# Fitting a minibinder to a Flavobacteriales four-helix bundle

The target, a four-helix bundle protein from a Flavobacteriales bacterium: MSQERLDAFNGFCVEEPNEPYGSISSYRDLIIWQHSMDTTEMVYEFAALLPNEERFGLVSQMCRAAVSMPANIAEGCGRGTSSDRQLLSYLRITRGSLYELETHLELARRLYRKLRLDPTPITTRLTSIARMLNRMISKIEARYETLHKDRGGR

The starting binder, 93 residues long: DKKKKKAKKIKKVIASEIGDLLEFFSNHPKIAKFAKKFEKAFKKLLKSDGFGSKDPDAFIKFYKKFKKYMKKLLGGNDVFFKLVFSDDDFDDD

Predicted structure:
């Protein structure tokens, strides 16, 4: 009976992927990269609502933080192929830029309250990206800690 | 008792990693299709009577098969595998 149930279970998982190796492997396939690209476009539109005196201040800082997110996701994927440490490093930089952008959006709202700026569409996306990013970071951190133990640890 | 706790732990990991795969690659139709097929198989395993639903070995075998097929699907790009799957195979060592 138990062996027959195990054999039936194996039948449930009989279908293999239709595609060969290498047909699915680009940072562009990650939802956090796609959403970070979309968020960057939204940030540029939001920043355009700020006064011209912020051109080299809050606008510059906000747009830099936004651009940094998808760029560092892509770079982490590229360098992380051979290094968990580098993958983790670039994911952490992405998270830092995300939190920096959140702060810039809140500053813009507070400093220019009379403009009645609404960053909510952006911050909603940032919350979703951060949740996924934190789970990815936690996964790589656990993997990196395991490798350190195997190398005699510290 | 010990087996029951191990099976619970493995079930949690499998569910979490299927969910991560479905979420992180939600716009990738081939990954999403594969993850959904494994989700269906996992739910059937959870509902099976007796040995399979309570035995950690059944869930370990399912998990290893899940990881093996995902490695094939993701090709040589280990980054996506690392973002979803832990190192733990739940062997007795």
């Amino acid at each position: 009976m138990s062996q027959e149930r195990l054999d039936a279970f194996n039948g449930f998982c009989v279908e293999e992927p239709n595609e060969p190796y290498g047909s699915i492997s680009s940072y562009r396939d990650l939802i956090i990269w796609q959403h970070s690209m979309d968020t960057t476009e939204m940030v540029y539109e939001f920043a355009a609502l700020l006064p011209n005196e912020e051109r080299f201040g809050l606008v510059s800082q906000m747009c830099r933080a936004a651009v940094s997110m998808p760029a560092n996701i892509a770079e982490g994927c590229g360098r992380g192929t051979s290094s968990d440490r580098q993958l983790l490093s670039y994911l952490r930089i992405t998270r830092g830029s995300l939190y920096e952008l959140e702060t810039h959006l809140e500053l813009a709202r507070r400093l220019y309250r009379k403009l009645r700026l609404d960053p909510t569409p952006i911050t909603t996306r940032l919350t979703s990206i951060a949740r996924m990013l934190n789970r990815m970071i936690s996964k790589i951190e656990a993997r990196y800690e395991t490798l350190h133990k195997d190398r005699g640890g510290r | 008792d010990k087996k029951k706790k191990k099976a619970k732990k493995i079930k949690k990991v499998i569910a979490s990693e299927i969910g991560d795969l479905l979420e992180f690659f939600s716009n990738h139709p081939k990954i999403a299709k594969f993850a959904k097929k494994f989700e269906k198989a996992f739910k059937k395993l959870l509902k099976s009577d007796g040995f399979g639903s309570k035995d950690p070995d059944a869930f370990i075998k399912f998990y290893k098969k899940f990881k093996k097929y995902m490695k094939k699907l993701l090709g040589g790009n280990d980054v996506f595998f690392k973002l979803v799957f832990s190192d733990d195979d739940f062997d007795d060592d």

The target's site combines nonpolar residues (F9, I24, L30, I31, L87, M132, M136, I140) with charged ones (D29, D84, R135, K139, R143). Every structure and every gain, loss or tie described here is a computational estimate, not a measurement.

Each step modifies the incumbent, the best design so far, and is compared with it. Substitutions are always in the binder, and target residues are identified as such.

## The contacts around the target's basic helix

Problem. Binder loop residue F85 only grazes target K139 and R143. What does F85Q do?

Solution. It is predicted to bind far more weakly, and no reliable pose emerges. Such light contacts do not explain the loss; perhaps the ring supports the binder's own structure.

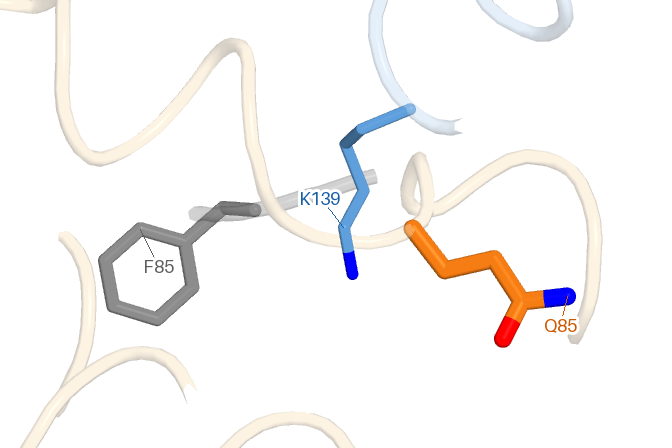
F85Q overlaid on the incumbent's pose near target K139, with the old side chain gray, the new one orange and target residues blue. In every panel, a dashed line is a polar contact in that particular model; the description keeps to bonds found in a majority of the models.

Problem. In helix 1, F24 lies against target M132, R135 and M136 and shares a backbone hydrogen bond with target I31. In helix 4, K82 forms a salt bridge with target D84 and touches target R143. How does F24D/K82Y fare?

Solution. The modelled interface deteriorates sharply, leaving no dependable pose. Burying a carboxylate and removing a salt bridge could each be costly, but their effects cannot be separated.

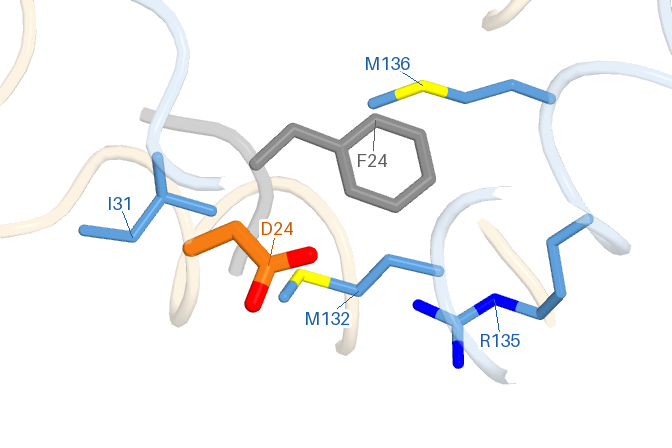
F24D overlaid on the incumbent's pose beside target I31, M132, R135 and M136.

Problem. E23, in helix 1, pairs with target R131 and R135 and touches target M132, while K82 pairs with target D84. What follows from E23I/K82F?

Solution. Affinity is expected to fall. I23 keeps only target M132, F82 keeps only target R143, and the pose shifts, loosening binder L45 from target F9. The lost salt bridges are a plausible cause, though neither substitution is isolated.

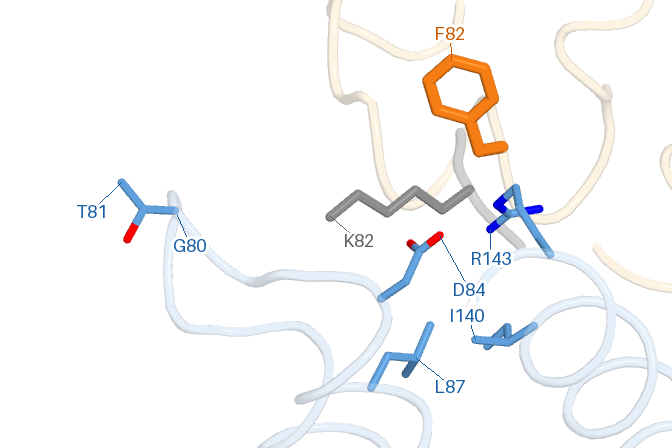
K82F with target D84, L87, I140 and R143.

## Around target I24 and I31

Problem. K30, in helix 2, rests against target I24. What happens with K30R?

Solution. Predicted binding is much weaker, with no convincing placement of the binder. The charge is unchanged, so the broader guanidinium group may fit poorly, but the contacts cannot confirm this. The incumbent stands.

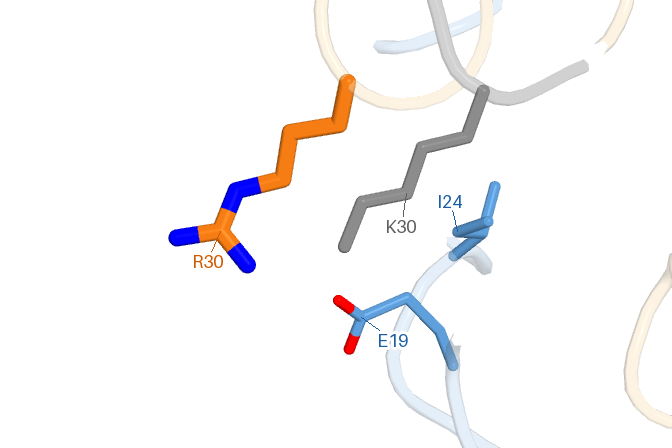
K30R overlaid on the incumbent's pose near target E19 and I24.

Problem. Loop residue H28 contacts target I24 and D29. What is the effect of H28F?

Solution. The modelled interface deteriorates severely, and the pose becomes uncertain. Phenylalanine is larger and lacks histidine's polar nitrogens, which may make it a poor neighbour for an aspartate.

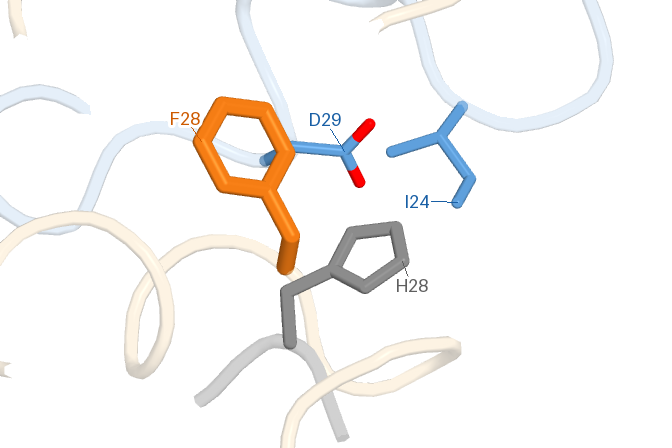
H28F overlaid on the incumbent's pose beside target I24 and D29.

Problem. F24 covers target M132, R135 and M136, with its backbone bonded to target I31. What about F24Q?

Solution. Predicted affinity is essentially unchanged, so the incumbent stays. Q24 preserves the backbone bond, touches target I32 and M136, and adds hydrogen bonds to the backbone of target I31 and I32. These probably offset the lost ring packing.

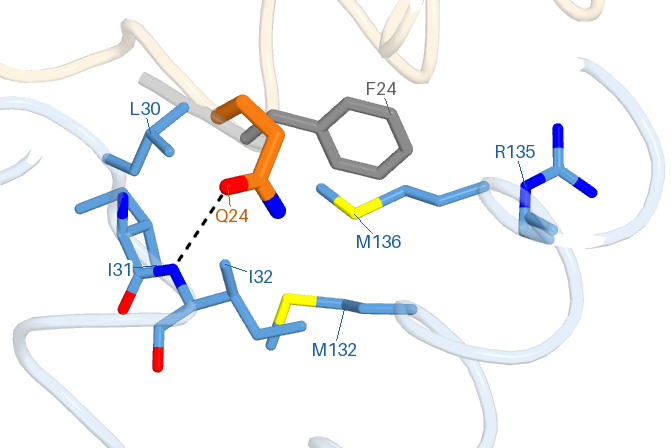
F24Q among target I31, I32, M132 and M136.

## Helices 2 to 4 and the target's loops

Problem. Y69, in helix 3, leans on target E16. Where does Y69N lead?

Solution. The variant is predicted to bind more tightly and becomes the incumbent. N69 merely brushes target E16 and P17, while binder L83 gains contact with target L87. Shedding the bulky ring may let the binder settle better, although that same new contact also appears in the neutral F24Q.

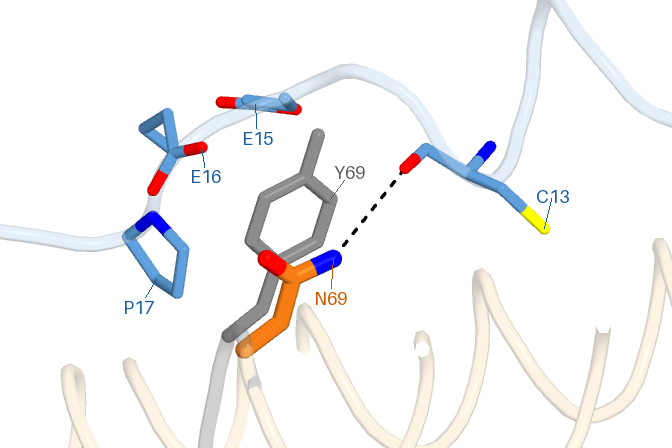
Y69N near target E16 and P17.

Problem. F80, in helix 4, spans target I24, S25, S26, Y27 and L30. How does F80L compare?

Solution. The modelled interface holds about level, and F80 is retained. L80 still reaches target S25, S26 and L30, though binder E17 loses its salt bridge to target K139. A smaller hydrophobic side chain apparently suffices.

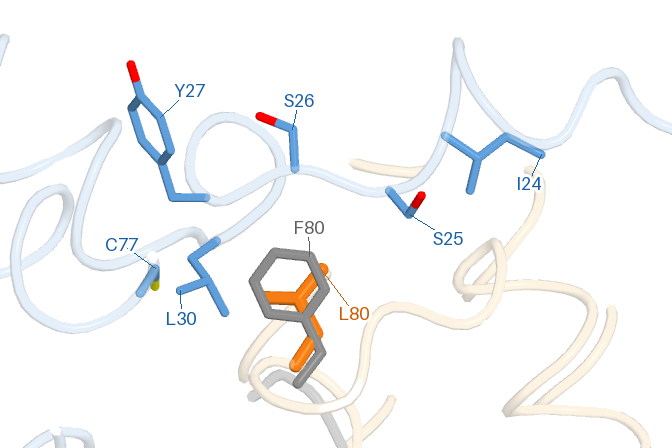
F80L with target I24, S25, S26, Y27 and L30.

Problem. L73, in helix 3, touches target P17, and F81, in helix 4, has faint contact with target R143. What does L73F/F81M bring?

Solution. The pair is expected to reduce affinity greatly. F73 meets target Y21 and I24, bonding to the latter's backbone, while M81 finds no lasting partner. Binder E17, L83 and F85 lose their links to target K139, L87 and R143, respectively. Local gains seem outweighed by losses elsewhere, and either substitution could be responsible.

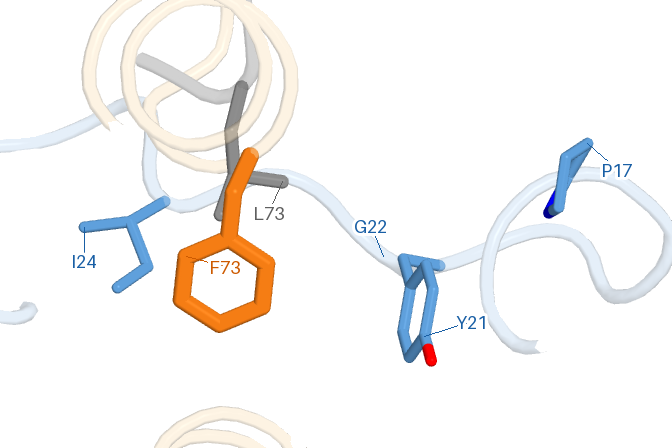
L73F near target P17, Y21 and I24.

Problem. F34, in helix 2, sits against target E15 and P17. What comes of F34A?

Solution. Predicted binding hardly moves, and the incumbent remains. A34 makes no persistent target contact, suggesting that the ring's packing on this loop contributes little.

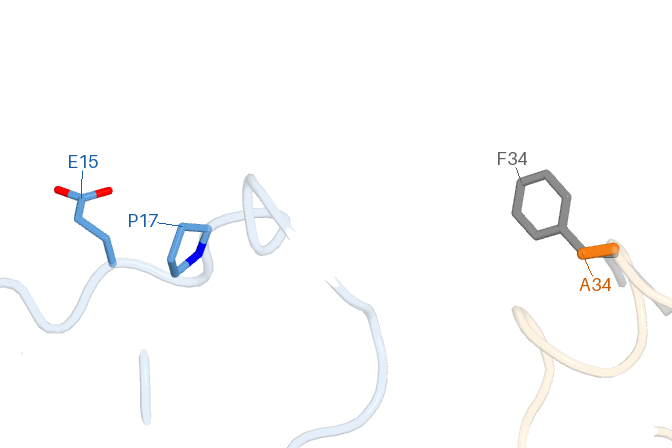
F34A beside target E15 and P17.

## Charged contacts and neighbouring packing

Problem. D20, in helix 1, forms a salt bridge with target R135. What is the result of D20I?

Solution. The design is predicted to bind much more weakly. I20 still touches the arginine but cannot complement its charge, and binder L83 leaves target L87. The ion pair probably matters more than simple contact.

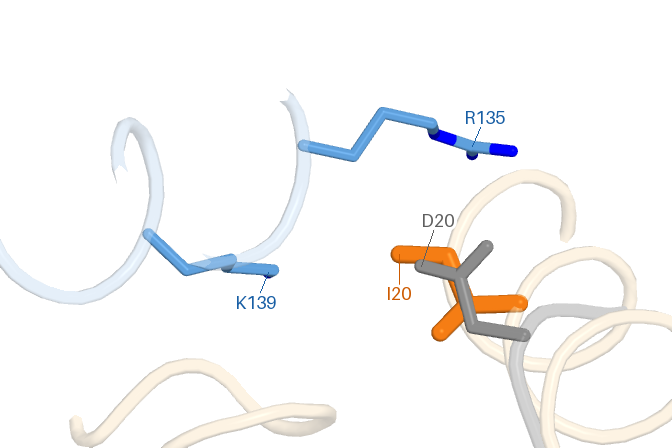
D20I with target R135 and K139.

Problem. H28 lies against target I24 and D29, and L73 against target P17. How does H28N/L73Q perform?

Solution. The modelled interface deteriorates. N28 only skims target S23, I24 and D29, and Q73 moves to target Y21. Binder F80, L83 and F85 also lose contacts. Reduced packing may be the cause, with neither substitution singled out.

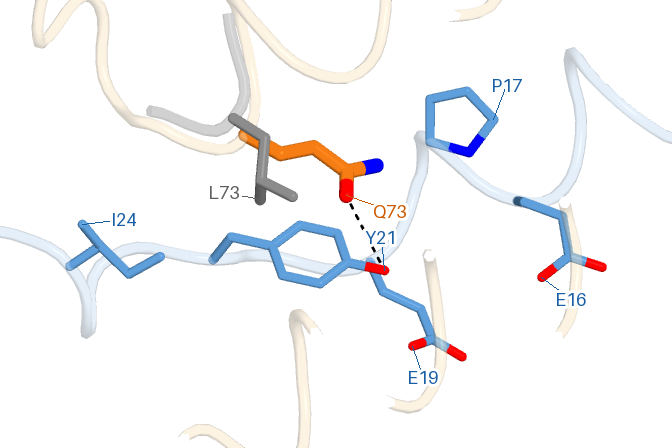
L73Q near target P17, Y21 and I24.

Problem. K72, in helix 3, pairs with target E16. V79, in helix 4, nestles among target C77, G80, T81 and L87. What does K72R/V79A do?

Solution. A large drop in affinity is expected. R72 keeps the salt bridge, whereas A79 reaches only target C77, and binder E17 separates from target K139. An underfilled space around position 79 is the likelier explanation, but that substitution is not tested alone.

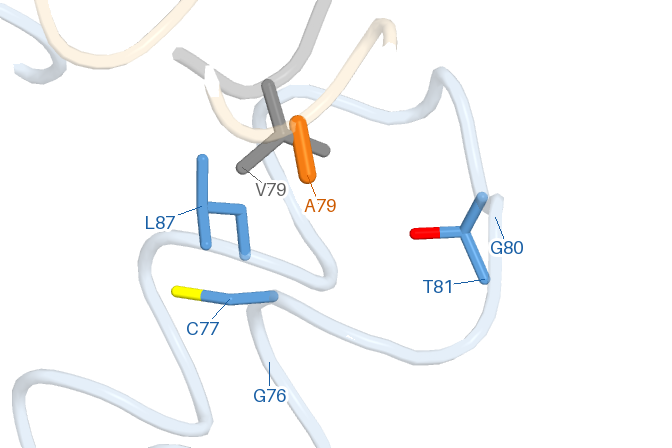
V79A among target C77, G80, T81 and L87.

## The methionine patch and the target's I24 loop

Problem. F24 now contacts target M132 and M136 and keeps its backbone bond to target I31. F38, in helix 2, has no stable target partner. What follows from F24Y/F38H?

Solution. The modelled interface improves, and both substitutions join Y69N in the incumbent. Y24 makes the same contacts as phenylalanine, and H38 likewise has no regular partner. The contacts therefore neither explain the gain nor assign it to one substitution.

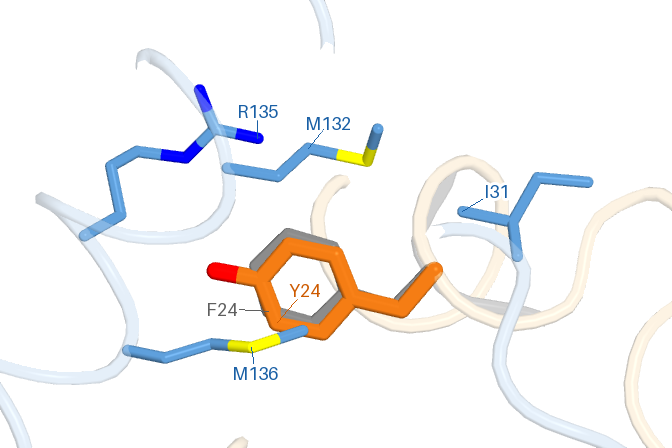
F24Y with target I31, M132, R135 and M136.

Problem. L74, in helix 3, scarcely touches target I24. What is the effect of L74Q?

Solution. Predicted binding weakens drastically, and no trustworthy pose remains. So slight a contact cannot account for this; the leucine may instead help hold the binder's helices together.

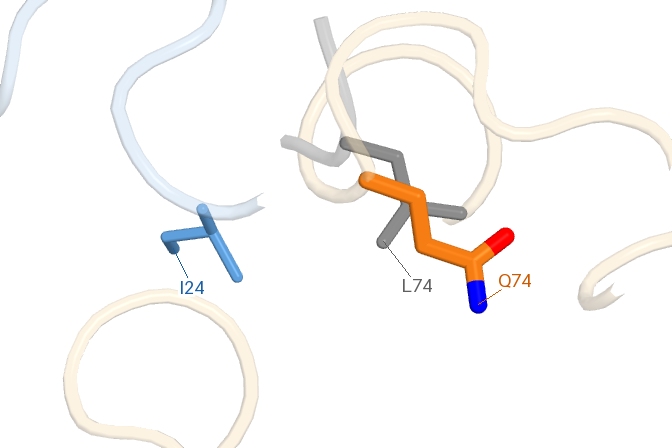
L74Q overlaid on the incumbent's pose near target I24.

## What this target wants

The best design carries F24Y/F38H/Y69N: DKKKKKAKKIKKVIASEIGDLLEYFSNHPKIAKFAKKHEKAFKKLLKSDGFGSKDPDAFIKFYKKFKKNMKKLLGGNDVFFKLVFSDDDFDDD

It is predicted to bind more tightly than the starting binder, with a confidently modelled interface.

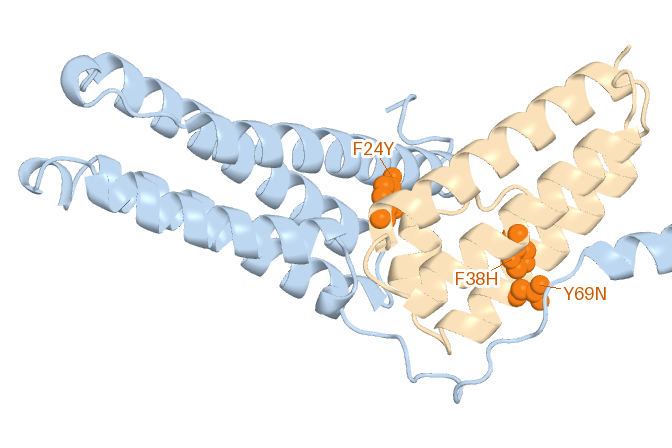
The final complex, with the target pale blue, the binder pale orange and the substituted side chains as orange spheres.

The predictions favor a hydrophobic centre bordered by complementary charges. Binder Y24 covers target M132 and M136 while its backbone bonds to target I31; phenylalanine and glutamine also fit there. Binder F25, F80 and L83 gather around target L30, with leucine tolerated at 80. Binder V79 fills the space by target C77 and L87, and binder L45 and F62 cover target F9.

At the border, the models favor an acidic residue at binder position 20, facing target R135. They also pair binder E17 with target K139, binder D87 with target R143 and, less conclusively tested, binder K82 with target D84. Asparagine is preferred to tyrosine at 69, and the ring at 34 appears dispensable.

The predictions argue against trading salt bridges for hydrophobic bulk, replacing binder H28 with phenylalanine or binder K30 with arginine, and putting glutamine at binder L74 or F85. A residue that hardly meets the target may still be needed for the modelled complex to form.